Engineer: The target is a DUF4442 domain-containing protein from Alteromonadaceae.

Target sequence: MGVALPTLNQANWQLKAFAWRYVPLIAFHRPKILMLSDDAIALRIKLGWLTRNHLRSMYFGSLCVGADLAGGFLVYVMAQQQKLNLSFAFKAVQADFIKRPEADVVFTCQAGQQIAMALQQAISSQQRVNIPVNVSAQCPSISDDIVAKFSLTLSIKIKR

Starting minibinder: GVTETEIDVRFGDSYARIIIKQYYDDDDDDYYATLTIEFFDDDDDEFRGQFLFDRALALLFFFQ

Predicted structure:
Amino acid sequence: MGVALPTLNQANWQLKAFAWRYVPLIAFHRPKILMLSDDAIALRIKLGWLTRNHLRSMYFGSLCVGADLAGGFLVYVMAQQQKLNLSFAFKAVQADFIKRPEADVVFTCQAGQQIAMALQQAISSQQRVNIPVNVSAQCPSISDDIVAKFSLTLSIKIKR
Amino acid sequence: GVTETEIDVRFGDSYARIIIKQYYDDDDDDYYATLTIEFFDDDDDEFRGQFLFDRALALLFFFQ
Repeated sequence: MGVALPTLNQANWQLKAFAWRYVPLIAFHRPKILMLSDDAIALRIKLGWLTRNHLRSMYFGSLCVGADLAGGFLVYVMAQQQKLNLSFAFKAVQADFIKRPEADVVFTCQAGQQIAMALQQAISSQQRVNIPVNVSAQCPSISDDIVAKFSLTLSIKIKR
Repeated sequence: GVTETEIDVRFGDSYARIIIKQYYDDDDDDYYATLTIEFFDDDDDEFRGQFLFDRALALLFFFQ
């Protein structure tokens, strides 16, 4: 039981409003959520003049923005579904940049089950819980190959 | 060869460490790099952690 999953349009509006209010750097990346479920998200960052380097590939920083958004928004939605007052941040990032991202990049996070377990552990223990959250990046217009992989260390605690 | 860049960013009692390793062997059509960012904060305040993360991301635009 809990709050219903937002529709794709609602989720994209929430992301846009959050970005423009709190983190303009993210807003300038104009991210778009392509898929959202109970345990996964897919989010696109466009390759454009704001996000490409001199080799017409997406900046490492922009790739990190996409990964942060994919993992972070999934955590946010799952906390809202359980009506949790959650404090969370990513305390570490490990990334492998494997192939040049020469088109729009889609970031996929399928860590919903791991996040659900971490939320339950945070509730029962009332202590801070740290877990890895994996995000992968692809340029689907070019191929299904992974262009970057991320491991984000999620740190969460239930607030009062 | 491997080129490694390390940056420490500090704000009060908190800091972030950024390590970028770029791999090259010849004249590079090959593309591979790794990135590690770690945040060190005695108080796990979400706002302070997010602030350091945003600052670390801004610095990454200088390393391409």

Analyst: Every structure and every effect on binding discussed here is computed rather than measured.

Engineer: The first trial is F53R, in the binder's helix. How does it fare?

Analyst: It ranks better and is carried forward. Phenylalanine lies against target D68 and V93, whereas arginine reaches target A89 and hydrogen-bonds to the F90 backbone, which a phenyl ring cannot do. Binder D41 and D43 also gain salt bridges with target K91, so the benefit may be spread over several residues.

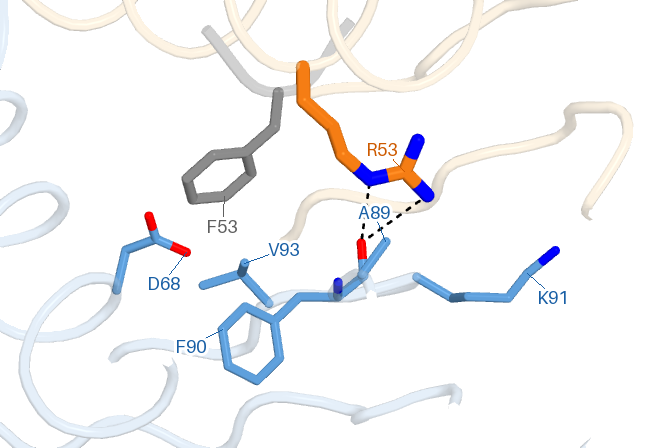
F53R, with the old side chain gray, the new one orange and target D68, A89, F90, K91 and V93 blue. Dashes in these pictures mark polar contacts in a single prediction; the description keeps to bonds found in a majority of the models.

Engineer: What about F39D, in the binder's third strand?

Analyst: It ranks far worse. F39 pairs its backbone with target K91 and rests against that residue. Aspartate might seem a natural partner for lysine, but the variant cannot be placed reliably, so blaming the lost nonpolar surface is only an inference.

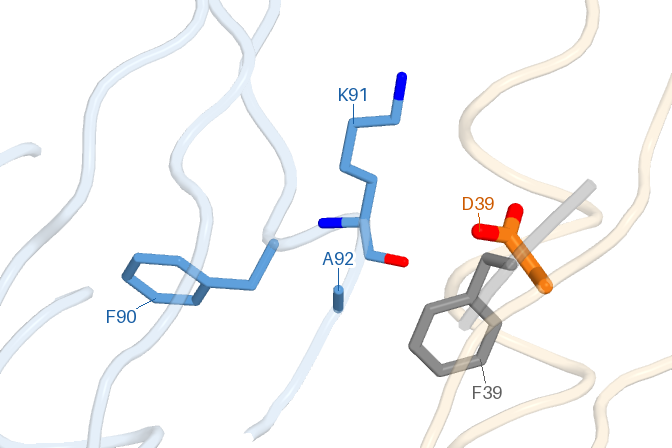
F39D beside target F90, K91 and A92.

Engineer: And R53L, back in the helix?

Analyst: That is predicted to be very harmful, so arginine stays. Leucine is shorter and its side chain cannot hydrogen-bond to target F90. This may matter, though the variant's position on the target is too uncertain to tell.

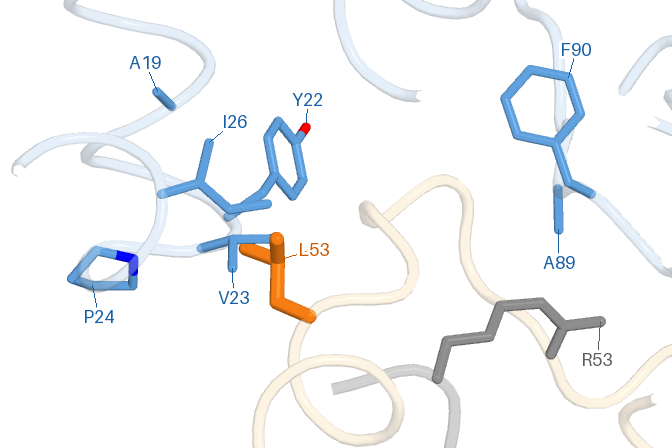
R53L overlaid on the earlier design's pose, near target Y22, V23, A89 and F90.

Engineer: What does D54Q do next door?

Analyst: It is predicted to be harmless, but brings no gain and is left behind. Aspartate has no consistent partner, while glutamine meets target V23. Binder D44 gains a salt bridge with target R128 and binder L57 loses touch with target V65, so the changes may cancel.

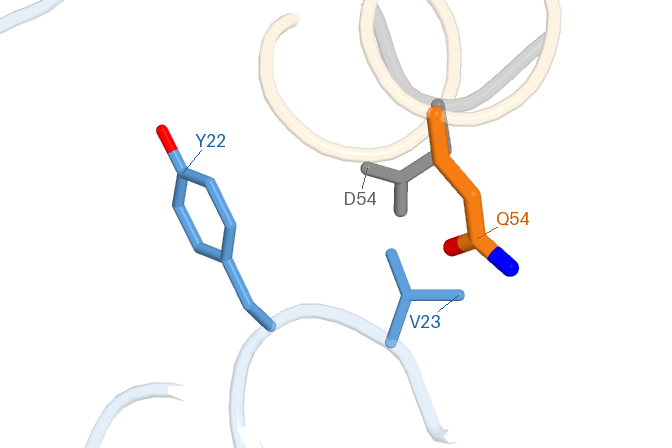
D54Q with target Y22 and V23.

Engineer: How does R53Y compare?

Analyst: The modelled interaction gets weaker. Tyrosine contacts target D68 and hydrogen-bonds to it, but arginine's contacts with target A89 and F90 go, as do the salt bridges from binder D41 and D43 to target K91. The new bond apparently does not cover those losses.

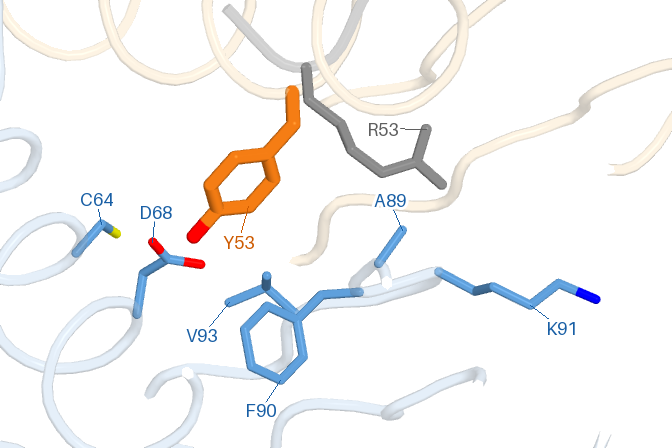
R53Y among target D68, A89, F90 and K91.

Engineer: What happens with T36Q, in the third strand?

Analyst: The ranking hardly moves, and threonine stays. Both side chains lie against target Q94, but only threonine hydrogen-bonds to it, which suggests that this bond is dispensable.

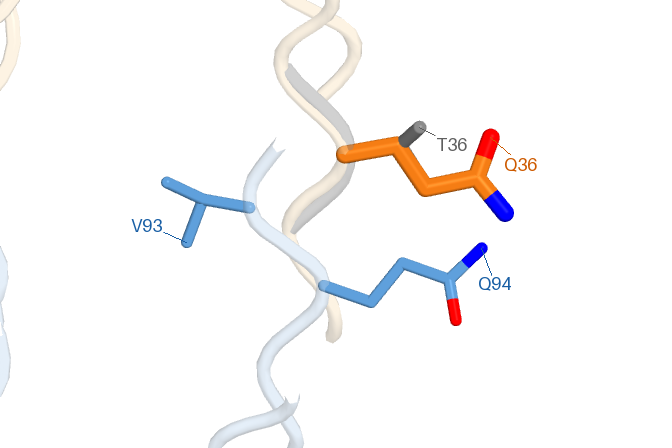
T36Q next to target V93 and Q94.

Engineer: And L57Y, in the helix?

Analyst: It is expected to enhance affinity and joins R53 in the best design so far. Leucine touches target I26 and V65. Tyrosine lies across C64, V65 and D68 on a target helix and hydrogen-bonds to D68. A ring tipped with a hydroxyl seems to suit this nonpolar patch with an acid at its edge.

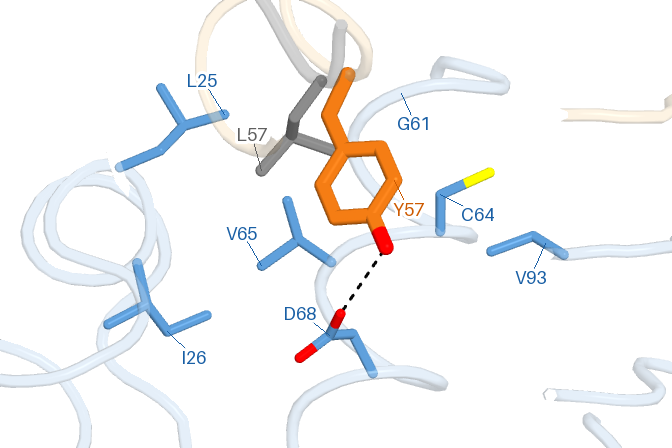
L57Y with target I26, C64, V65 and D68.

Engineer: What comes of E46Q, early in the helix?

Analyst: Predicted affinity is about the same, so E46 remains. Its salt bridge with target K159 gives way to glancing contact with target L86 and F88. New hydrogen bonds from binder Y32 and D41 to target D96 and K91, respectively, may compensate.

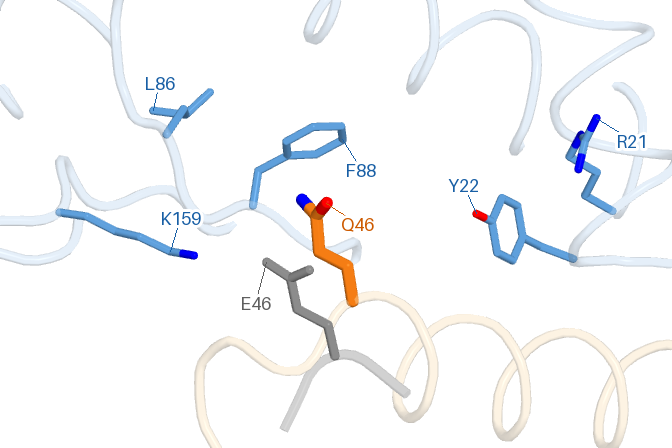
E46Q near target L86, F88 and K159.

Engineer: How about R53V?

Analyst: It ranks far worse, with no dependable binding arrangement. Valine cannot supply arginine's hydrogen bond to the target F90 backbone, and its branching suits helices poorly. Together with leucine's result, this suggests that compact aliphatic side chains lack the reach needed here.

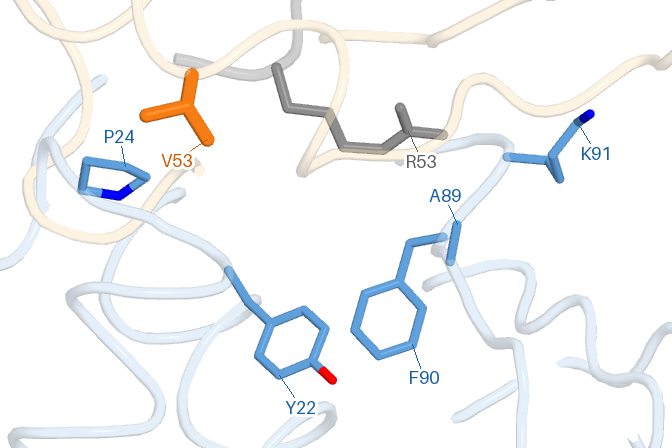
R53V superimposed on the earlier design's pose, with target Y22, A89, F90 and K91.

Engineer: What does F39L do in the third strand?

Analyst: It is expected to reduce affinity. Leucine keeps both the backbone pairing and the packing with target K91, so the local contacts do not explain the drop. Binder R53 does switch from the target F90 backbone to a salt bridge with target D68, so the ring may help organize its neighbours.

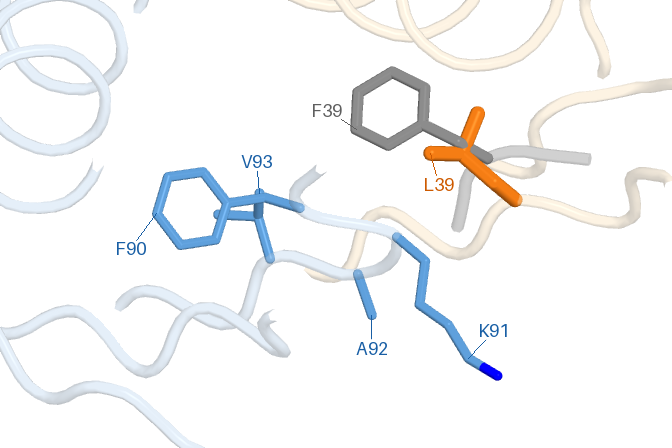
F39L against target F90, K91, A92 and V93.

Engineer: And Y57H, in the helix?

Analyst: The modelled interaction gets much weaker. Histidine only grazes target G61 and D68, giving up tyrosine's packing along that helix and its hydrogen bond to D68. The smaller, more polar ring probably cannot span the patch.

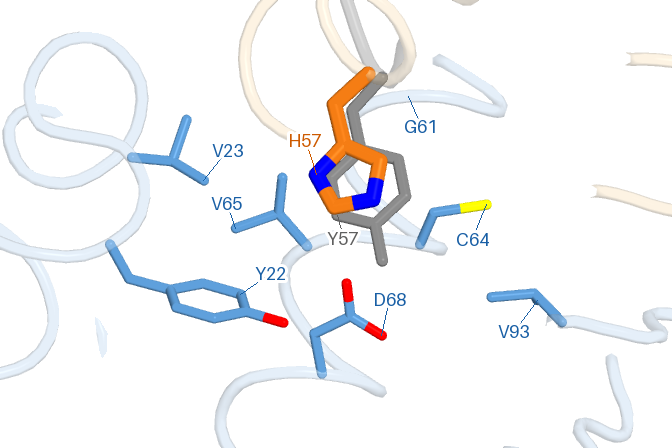
Y57H facing target G61, C64, V65 and D68.

Engineer: What about F61I, a turn further along?

Analyst: It ranks about level and is not kept. Isoleucine still meets target Y59 and G61, though it loses phenylalanine's contact with target S62. An aromatic ring appears unnecessary here.

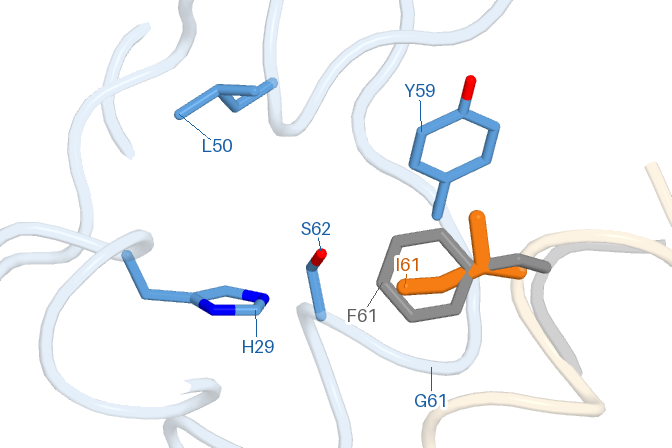
F61I beside target Y59, G61 and S62.

Engineer: How does A33G fare in the third strand?

Analyst: It is predicted to be harmless, without any benefit, so alanine stays. Glycine loses the methyl group's packing against target F60 and F97 but preserves the backbone pairing with F97. Binder Y31 also loses some contacts, perhaps offset by new ones from binder Q22, D29 and D30.

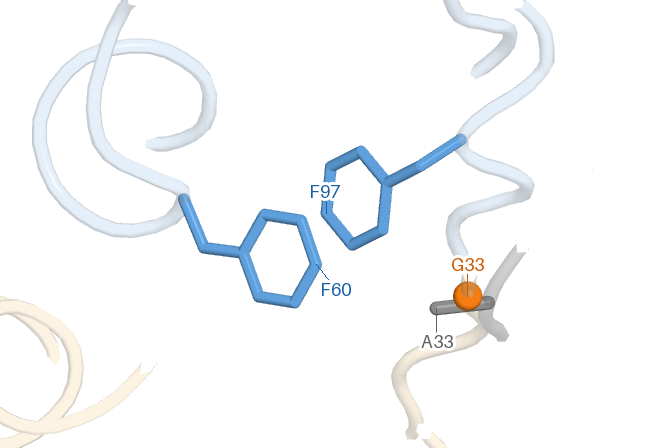
A33G with target F60 and F97.

Engineer: And A58V, in the helix?

Analyst: That ranks worse. Valine makes fuller contact with target L25, which alanine only brushes. Farther away, however, binder D29 loses its salt bridge with target R100, and binder Y32 replaces Y31 against target F60 and F97. The added bulk may shift how the binder sits.

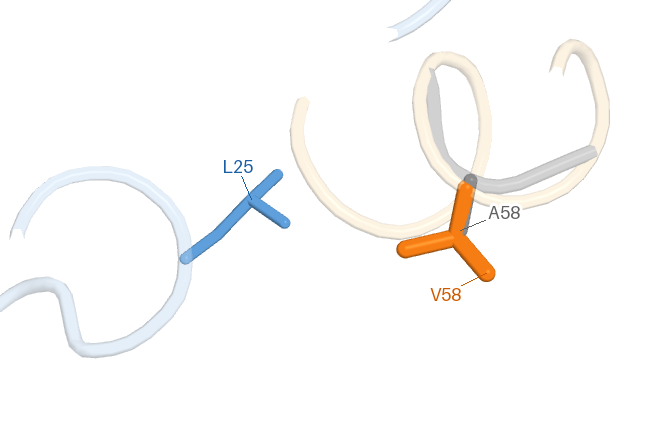
A58V next to target L25.

Engineer: What does the charge reversal E38K do in the third strand?

Analyst: It is predicted to be harmful. Either side chain only skims target K91 and A92, so the contacts offer no explanation. Repulsion between the new lysine and target K91 is one possibility.

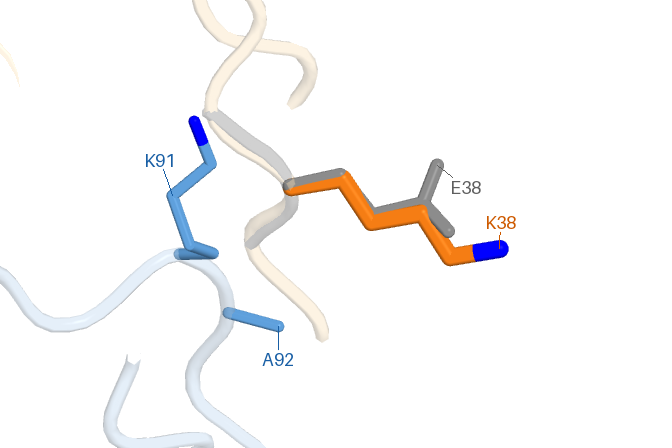
E38K near target K91 and A92.

Engineer: The next trial combines G49F and F61N, both in the helix. What happens?

Analyst: The modelled interaction gets stronger, and both are carried forward. F49 rests on target A89, where glycine had no lasting contact. N61 keeps the contact with target Y59 and exchanges packing against target G61 and S62 for a hydrogen bond to the G61 backbone. Neither substitution is tried alone, so the credit cannot be divided. Binder R53 loses its bond to target F90, which is evidently not essential in this design.

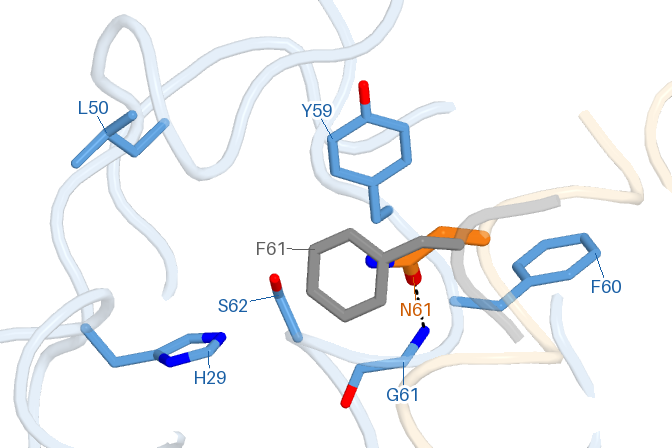
F61N with target Y59, F60, G61 and S62.

Engineer: How about A33I, in the third strand?

Analyst: It is expected to reduce affinity sharply. Isoleucine retains alanine's packing against target F60 and F97 and the backbone pairing, so its own contacts do not show why. Binder I20 loses touch with target F60, and binder Y32 with target F97, suggesting that the larger side chain crowds them out.

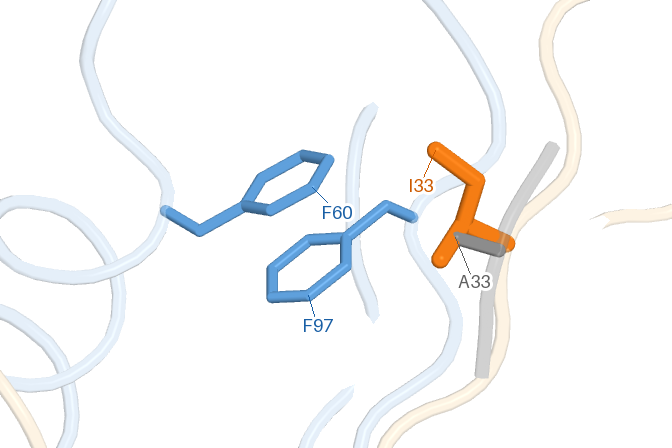
A33I beside target F60 and F97.

Engineer: And A33E together with Y31L, in the preceding loop?

Analyst: The pair ranks worse. Y31 spreads over target F60 and the stretch from F97 to P101, while leucine finds no stable partner. E33 keeps alanine's contacts but puts a charge beside aromatic rings, and binder I20 again parts from target F60. Either substitution, or both, could be responsible.

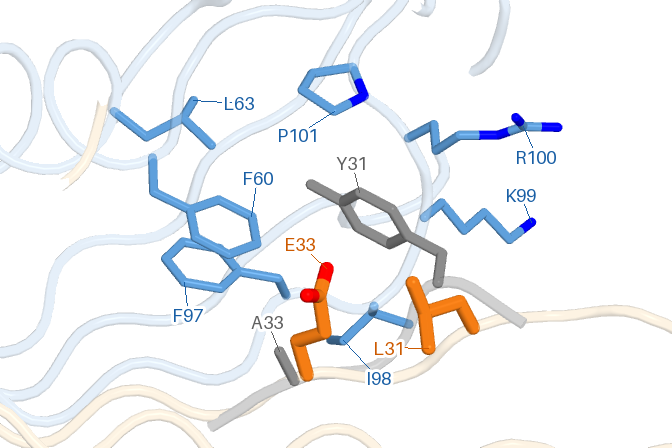
Y31L and A33E among target F60, F97, I98, K99, R100 and P101.

Engineer: What does Q64N do at the binder's C-terminus?

Analyst: It is predicted to be helpful and is kept. Asparagine preserves glutamine's hydrogen bonds to the backbone of target M58 and F60, and its packing against target Y59 and F60. It adds a backbone hydrogen bond with target N53, perhaps because the shorter side chain draws the chain end closer.

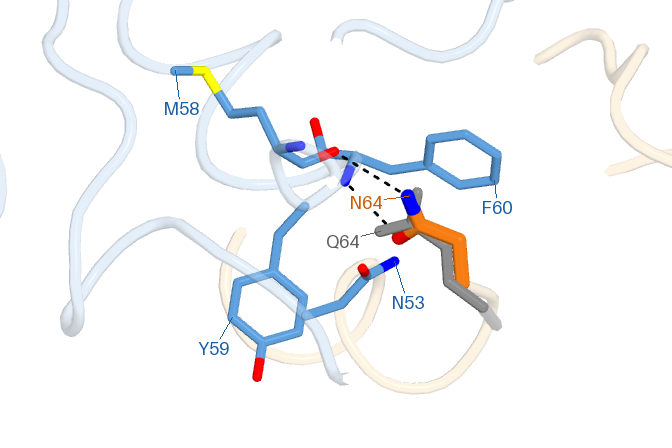
Q64N with target N53, M58, Y59 and F60.

Engineer: Which design is best overall?

Analyst: The one carrying G49F, F53R, L57Y, F61N and Q64N. It ranks far better than the start, and its interface is predicted with confidence.

Its sequence is: GVTETEIDVRFGDSYARIIIKQYYDDDDDDYYATLTIEFFDDDDDEFRFQFLRDRAYALLNFFN

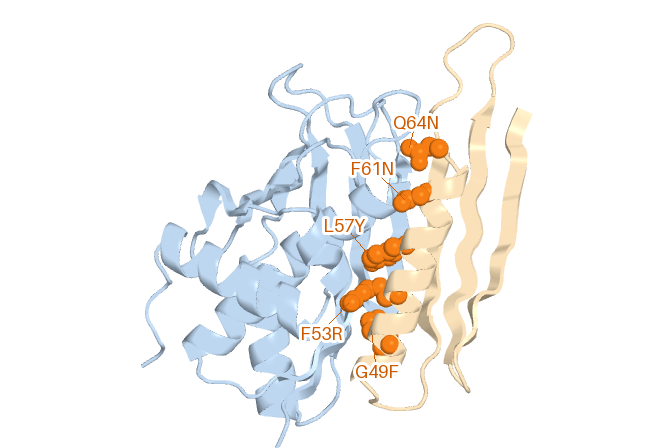
The whole final complex, with the target pale blue, the binder pale orange and side chains that differ from the start as orange spheres.

Engineer: So what does this target want from a binder?

Analyst: The predictions favor a strand that pairs with the target's own, joining the backbones of binder A33, L35, I37 and F39 to target F97, A95, V93 and K91. On the binder, position 33 does best small and position 39 as phenylalanine, with Y31 covering target F60 and the loop after F97.

Along the binder's helix, they favor arginine at 53, although its partners vary and it ends up against target V23, and tyrosine at 57 to combine packing with a bond to target D68. Binder F49 and N61 are favored as a pair, and a short amide at 64 suits the exposed target backbone.

They disfavor leucine, valine or tyrosine at binder position 53, histidine at 57, aspartate or leucine at 39, lysine at 38, and branched bulk in place of alanine at 33 or 58, where a side chain can fit locally yet disturb the predicted contacts elsewhere.